# Building a minibinder for the arginine-and-valine face of an acyl-CoA thioesterase

An arginine on an outer helix sets the tone for this site: long, positively charged, and an obvious partner for an acidic side chain. More arginines lie nearby, beside two strands lined with valines. A binder here has to satisfy both charge and grease.

The target is an acyl-CoA thioesterase, a member of a family that cuts fatty acyl chains from coenzyme A. The binder is a small protein of four helices. Its structures and its ups and downs in binding all came from computation; nothing here was measured at the bench.

Target sequence: MEGHPPGYSGVSDYVYKIFPNDLNSQDTVFGGTILSLLDRIALVVAERHSGKVCVTVSIDAVHFLAPAKKGENLIIKASINNAWNSSMEIGLKVISENGFTKEQKHIVSAYFTFVAVDVEGKPTRVPRVLPESPPEMQRFEEANHRRSHRIRGNKERAELRKTFSKEVP

Starting binder sequence: QSFFDFLDSGDDDYLSLYLLYRMAEHLFQNGYSPEQVISAAREIIPEEGYPDDHMDPVEKFVRDYVRRRRNQ

Here is the predicted structure of the unmutated complex.
């Protein structure tokens, strides 16, 4: 099969209970703990979509909108946005939930890029993403823009380094 | 070396190199050989738009990783 809709591989409600050892000194969840969790969940989506071993190669800027606190649950949704040759962008949304009041807050949105590899370790073609709904079509196009920005930005920085050829102190 | 050591650089290129090093470690954990990891990086770096000069640090990282495992 040449392509899959986002629902084929998505994770709709991954729930994580926050425990004391997840907390920093301010009683909020370590950002690193959340990023590690997101990487693992996004990996599942990438593997489901491609059927291959996948590796993380990029994370677009992660903006925490609110802290996650002691005793709350994290609800994580993950969906593939787009795919290009061997790479895939997985979007994740993290919501905190107070288990007693049921209040929910959007904590962070993140975009992880994975590359699929074959049994010889070579990057291998992945199925296309076939968006079926207007929100999926929007995420598909936004992913194209993020990828273009990543590639253009990396090339511009590399060109500037060649021009100035400077060691960082 | 932890994730936070690489972030200490304050440079986006150091973050991208850190992710490439994590990629290499992940491939090793899945049983790929050093040659396969290097070959993967050689294709991924240009395809994902990373600077070509990122290849040299990745090759050094792989050689160092192999050496550390032999000494253990």
């Amino acid at each position: 099969m040449e392509g899959h809709p986002p629902g084929y591989s998505g994770v709709s409600d991954y729930v994580y209970k926050i425990f004391p050892n997840d907390l920093n000194s301010q009683d909020t969840v370590f950002g690193g703990t959340i990023l590690s969790l997101l990487d693992r969940i996004a990996l599942v989506v990438a593997e489901r979509h491609s059927g291959k071993v996948c590796v993380t190669v990029s994370i677009d800027a992660v903006h925490f909108l609110a802290p996650a606190k002691k005793g709350e649950n994290l609800i994580i949704k993950a969906s593939i946005n787009n795919a290009w040759n061997s790479s895939m962008e997985i979007g994740l949304k993290v919501i905190s939930e107070n288990g007693f009041t049921k209040e929910q807050k959007h904590i962070v949105s993140a975009y992880f890029t994975f590359v699929a590899v074959d049994v010889e370790g070579k990057p291998t073609r992945v199925p296309r993403v076939l968006p079926e709904s207007p929100p999926e079509m929007q995420r598909f196009e936004e992913a194209n823009h993020r990828r273009s920005h990543r590639i253009r930005g990396n090339k511009e920085r590399a060109e500037l380094r060649k021009t100035f050829s400077k060691e960082v102190p | 070396q932890s994730f936070f050591d690489f972030l200490d650089s304050g440079d986006d290129d150091y973050l991208s190199l850190y992710l490439l090093y994590r990629m290499a470690e992940h491939l090793f954990q899945n049983g790929y050989s050093p040659e396969q990891v290097i070959s993967a990086a050689r294709e991924i770096i240009p395809e994902e738009g990373y600077p070509d000069d990122h290849m040299d640090p990745v090759e050094k990282f792989v050689r160092d990783y192999v050496r550390r495992r032999r000494n253990q």

The arginine is the target's R161, with R157 and R147 on the same side of the site. The valines are V55, V57, V115 and V117. In the starting model, the binder's D13 and D53 paired with R161, its E48 with R147, and its helices 2 and 3 covered the valines.

## The arginine helix and the valine strands

The first step was D12P, near the start of binder helix 2, and it was a better predicted binder, so P12 joined the parent sequence. D12 had rested against the target's R157, and P12 did too. Losing a negative charge beside an arginine sounds costly, but proline is well suited to the first turn of a helix, which may have helped.

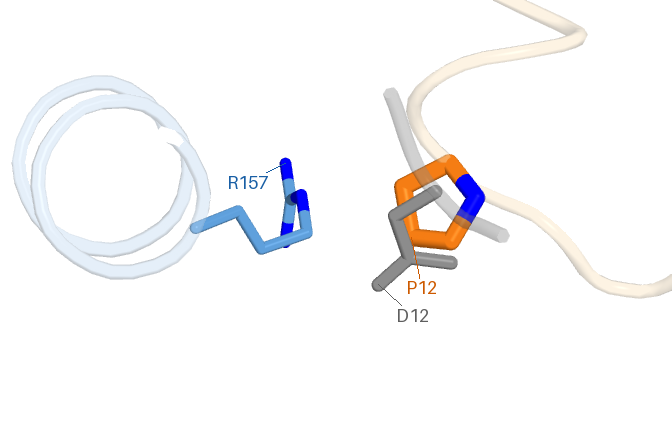
D12P on the binder, with the old side chain in gray, the new one in orange and the target's R157 in blue. In every panel, a dashed line is a polar contact in that particular model; only those that persist from model to model count as bonds in the text.

Next came A40F and I44V together on helix 3. The pair was predicted to improve binding, and both swaps were kept. A40 had only grazed the target's G121, whereas F40 reached V55, V115, V117, K122 and P123. V44 kept the contacts of I44, with V57 and V115. The larger greasy surface of F40 probably helped, though this step could not separate the two swaps.

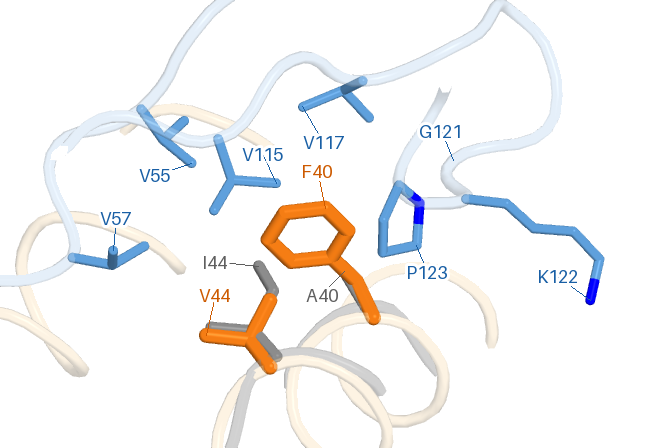
A40F and I44V on the binder, facing target residues V55, V57, V115, V117, G121, K122 and P123.

L27I, Y32L and E47D were then tried as a trio. This was a far poorer predicted binder, and the parent sequence stayed put. L27 had covered V55 and V117, Y32 had bonded through its side chain to the backbone of the target's D118, and E47 had paired with R147. The model could no longer place the binder reliably, so no new contacts can be read. Leucine cannot replace tyrosine's hydrogen bond, but blame cannot be assigned among the three.

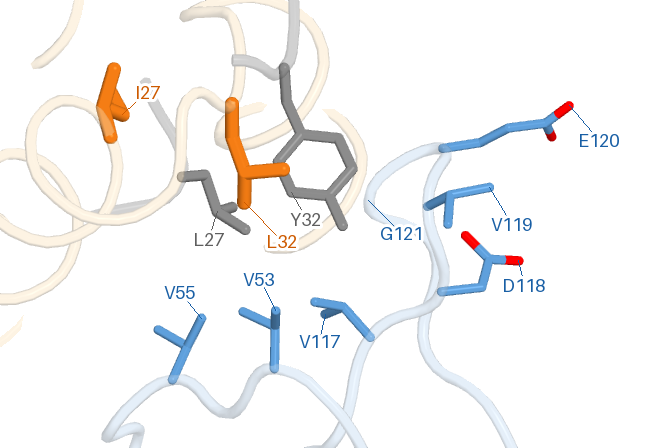
Y32L and L27I on the binder, near target residues V53, V55, V117, D118, V119, E120 and G121.

## The turn after helix 3, and the helix 2 face

G49T changed the turn that follows helix 3, and it was predicted to impair binding badly; G49 remained. The glycine had sat lightly against the target's I151, N154 and K155. T49 brushed only R161, the whole binder shifted, and F3 lost S36, D39 and I59. Glycine has no side chain, so even threonine's modest bulk may have been too much here.

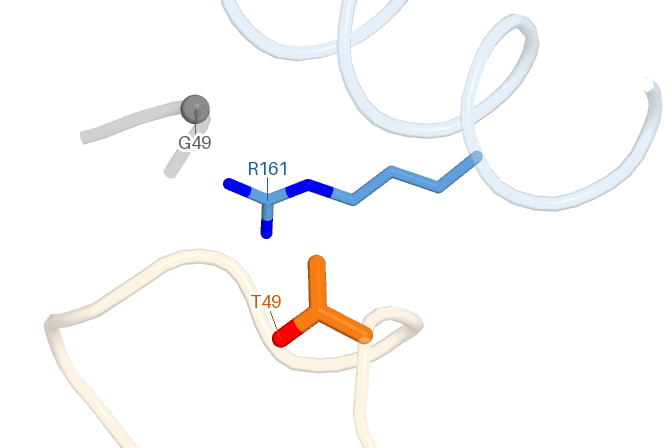
G49T, with the old binder laid onto the new pose, near the target's R161.

F40L tested the new phenylalanine by itself. It was a poorer predicted binder, so F40 stayed. Leucine kept V117 and P123 but lost V55, V115 and K122. The binder also moved, pulling F3 off G32, S36 and D39 and bringing R22 near the target's R40, another positive charge. Leucine is smaller than phenylalanine, and probably filled the site less well.

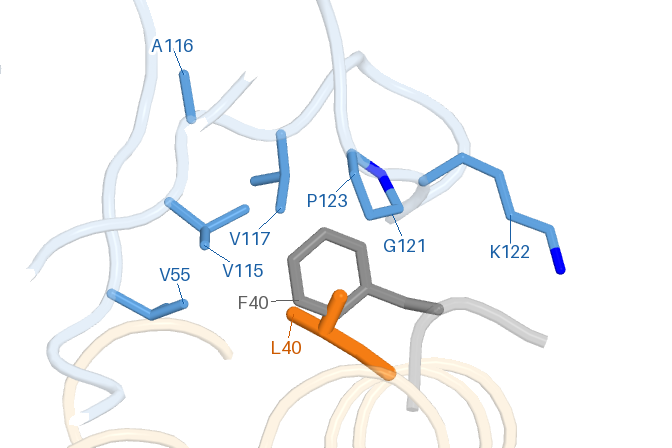
F40L on the binder, near target residues V55, V115, A116, V117, G121, K122 and P123.

With L19F, on helix 2, size went the other way. The swap was predicted to impair binding and was dropped. L19 had covered the target's S58 and I59; F19 held both and added T56 and F112. Meanwhile F3 came away from G32, S36 and D39. The bulkier ring may have gained its contacts at the expense of helix 1.

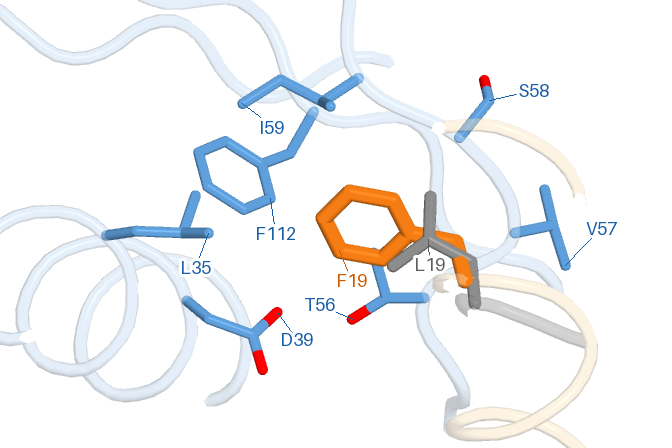
L19F on the binder, near target residues L35, D39, T56, V57, S58, I59 and F112.

## Charges, and the helix 1 edge

R22M and E48D were made together, and the result was a much poorer predicted binder. Neither was kept. R22 had formed a salt bridge with the target's D39, and E48 another with R147, while also resting on V57 and hydrogen-bonding through its backbone to N154. No trustworthy pose came back. Methionine carries no charge to offer D39, but the step does not show which swap did the harm.

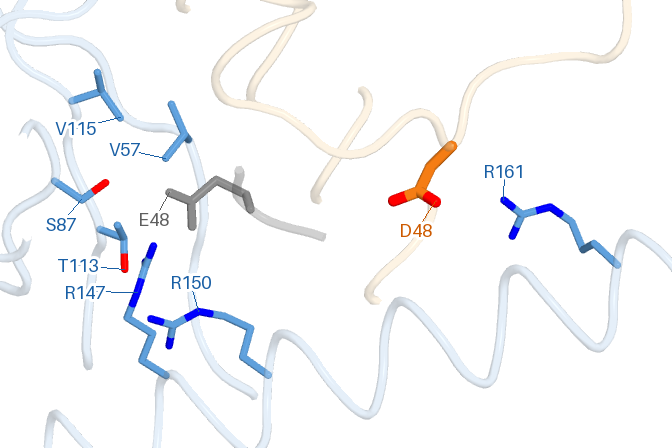
E48D, with the variant laid onto the earlier design's pose, near target residues V57, S87, T113, V115, R147, R150 and R161.

F4V, L19F and M23F followed as a set, and they too were predicted to impair binding severely; the parent sequence was unchanged. F4 had covered F30, G32 and T33, but V4 held nothing steadily. F19 met T56 and I59, and F23 stayed on V55 as M23 had. Since L19F alone had cost less, the extra loss probably came from the other swaps or from the combination.

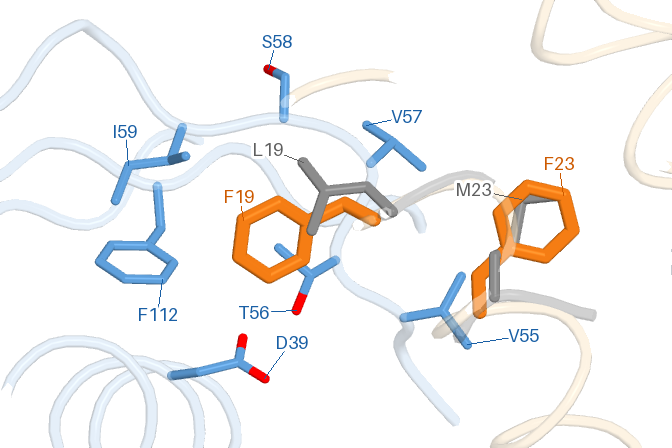
L19F and M23F on the binder, near target residues D39, V55, T56, V57, S58, I59 and F112.

D53W, on helix 4, was a far poorer predicted binder and was rejected. D53 had made a salt bridge with the target's R161. W53 still lay against that arginine, but without a negative charge to pair with it. That missing charge is the likeliest reason, although F3 also lost S36, D39 and I59.

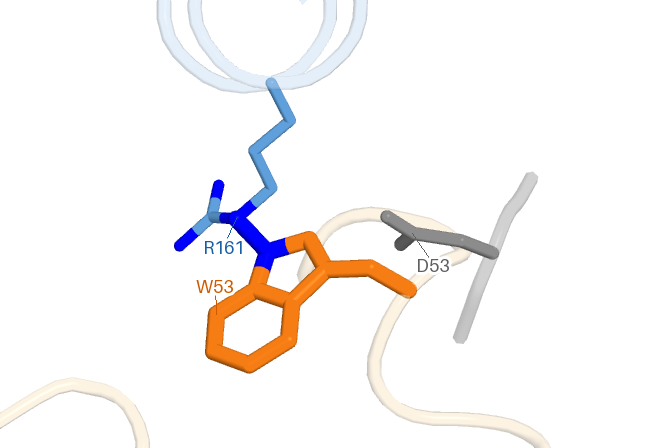
D53W on the binder, facing the target's R161.

## Helix 4 and the D118 loop

One position earlier, D52E was predicted to improve binding, and E52 entered the parent sequence. Neither the aspartate nor the glutamate touched the target steadily. V44 even lost V115 in the new model, and E48 lost its salt bridge with R147. The contacts do not explain this gain.

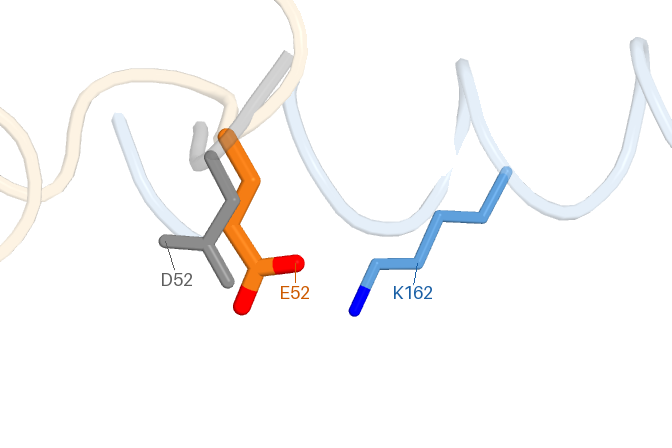
D52E on the binder, with the target's K162 nearby.

Y32F removed a single hydroxyl, and the outcome was a poorer predicted binder, so Y32 was retained. F32 still lay against the target's V117, V119, E120 and G121. What went missing at this position was the side chain's hydrogen bond to the backbone of D118, the probable cost of the swap.

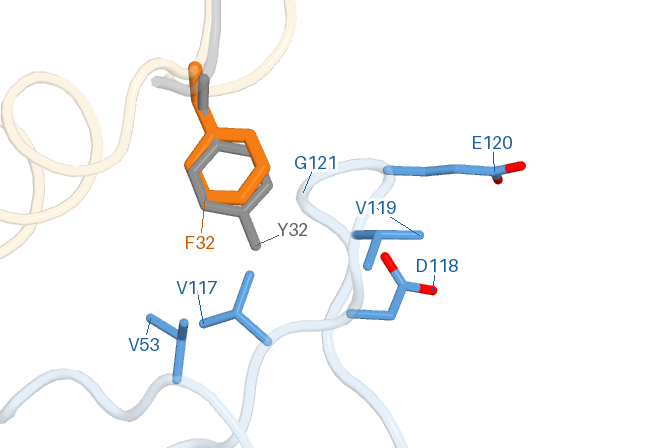
Y32F on the binder, near target residues V53, V117, D118, V119, E120 and G121.

F4Y, on helix 1, made almost no difference to predicted binding and was not carried forward. F4 had rested on the target's F30, G32 and T33; Y4 only skimmed G32. Those contacts seem to have been worth little, at least in this model.

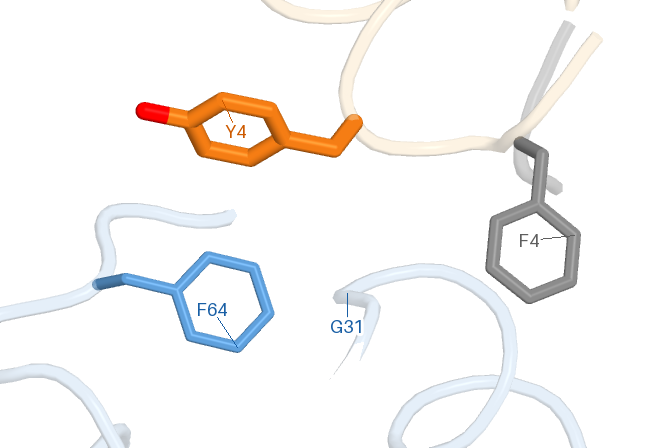
F4Y, with the old binder laid onto the new pose, near target residues G31 and F64.

F61H, on helix 4, was a better predicted binder and was kept. Neither side chain met the target. Elsewhere, D13 gained a salt bridge with R157, E48 regained the one with R147, and V44 returned to V115. How a swap so far from the interface would bring this about is not clear from the model.

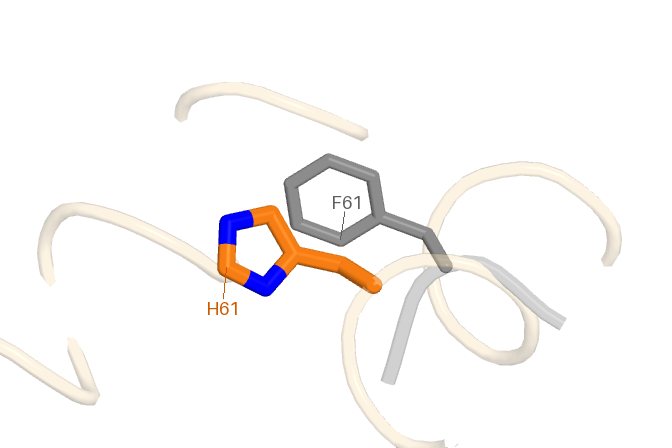
F61H on the binder, at a position with no target residue close enough to be drawn.

## Helix 1 again, and the floor of the site

F4L and L15Y came as a pair and were predicted to impair binding; both were discarded. F4 had covered the target's F30 and G32, while L4 rested on G31. Y15 settled on I59, which L15 had only grazed. The smaller leucine may have covered helix 1's edge less well, but the two effects were not separated.

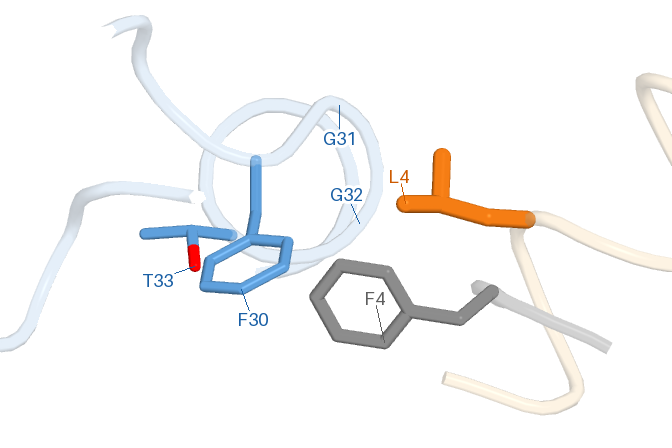
F4L on the binder, near target residues F30, G31, G32 and T33.

E48F put an aromatic ring over the valines. It was a poorer predicted binder, and E48 was kept. F48 covered V57, T113 and V115, more of the greasy surface than before, and its backbone still bonded to N154. The salt bridge with R147 was gone, though, and the added grease apparently did not make up for it.

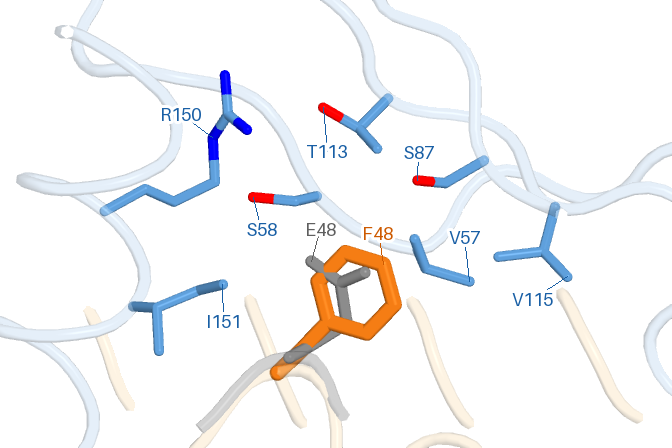
E48F on the binder, near target residues V57, S58, S87, T113, V115, R150 and I151.

F4Y returned, now with H26K and H54F. The trio was predicted to improve binding, and all three swaps were adopted. Y4 touched nothing steadily, and K26 gave up L43 and a hydrogen bond to the backbone of C54. F54, however, lay on the target's V168, where H54 had merely brushed R161. That greasy contact is a plausible source of the gain, but no variant tested it alone.

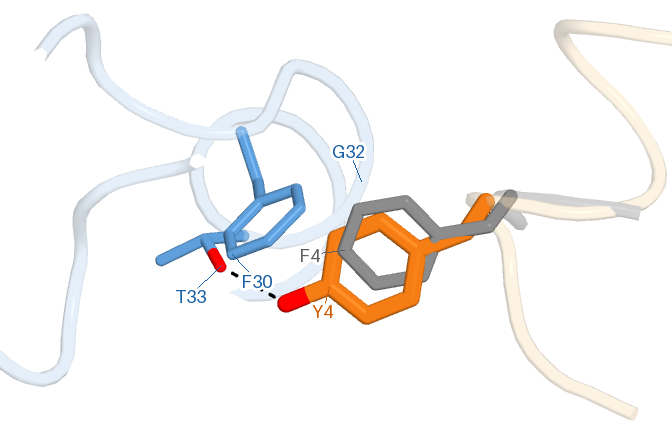
F4Y on the binder, near target residues F30, G32 and T33.

F40D placed a negative charge among the valines. It was a far poorer predicted binder, so F40 stayed. D40 kept only G121, giving up V55, V115, V117, K122 and P123. A charged side chain is a poor match for a greasy surface, and nearby K122 evidently did not compensate.

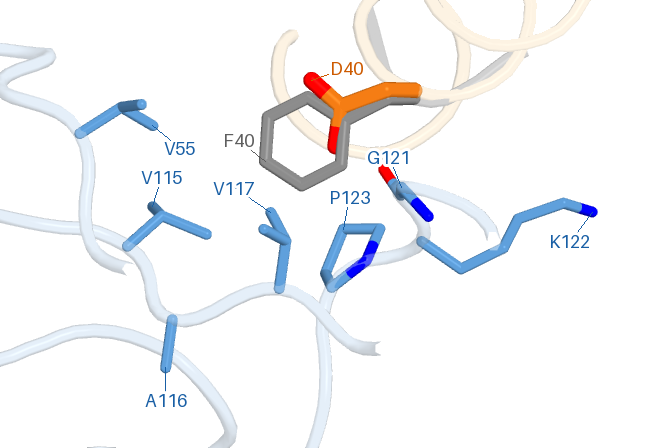
F40D on the binder, near target residues V55, V115, A116, V117, G121, K122 and P123.

The best design overall was therefore the parent sequence carrying F4Y, D12P, H26K, A40F, I44V, D52E, H54F and F61H. It was a far better predicted binder than the start, with a confidently modelled interface.

Final binder sequence: QSFYDFLDSGDPDYLSLYLLYRMAEKLFQNGYSPEQVISFAREVIPEEGYPEDFMDPVEKHVRDYVRRRRNQ

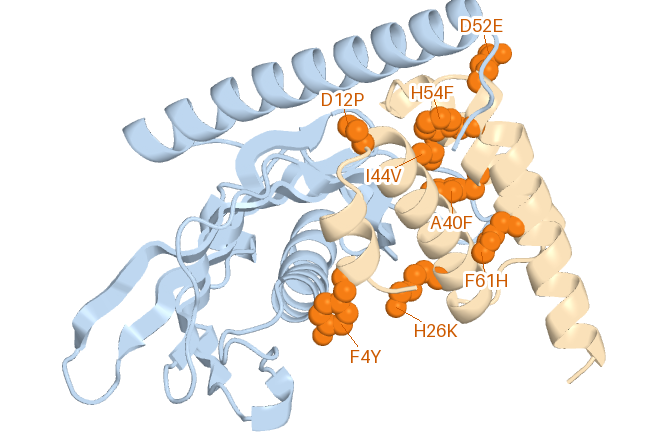
The whole final complex, with the target in pale blue, the binder in pale orange and the side chains that differ from the start as orange spheres.

## What this target wants from a binder

The predictions favor a large aromatic at position 40, over V55, V115, V117 and P123. Leucine was poorer there and aspartate far poorer. Position 19 favors leucine over phenylalanine, so more bulk is not better everywhere.

Around the arginines, they favor acids. Position 48 wants glutamate, which serves R147 while lying against the valines; phenylalanine managed only the second job. Position 53 wants aspartate for R161, not tryptophan. D13, never varied, paired with R157 and R161 in the final model. R22 facing D39 looks worth keeping, though it was changed only alongside E48.

Position 32 favors tyrosine, whose ring covers the loop while its hydroxyl allows the bond to D118's backbone. Position 49 favors glycine; avoid adding bulk in that turn.

Other lessons are looser. Position 4 accepted tyrosine, while leucine and valine appeared only in poorer combinations. Phenylalanine at 54 may be useful against V168. The gains at 52 and 61 came without direct contacts, a reminder that a contact list does not capture everything behind a prediction.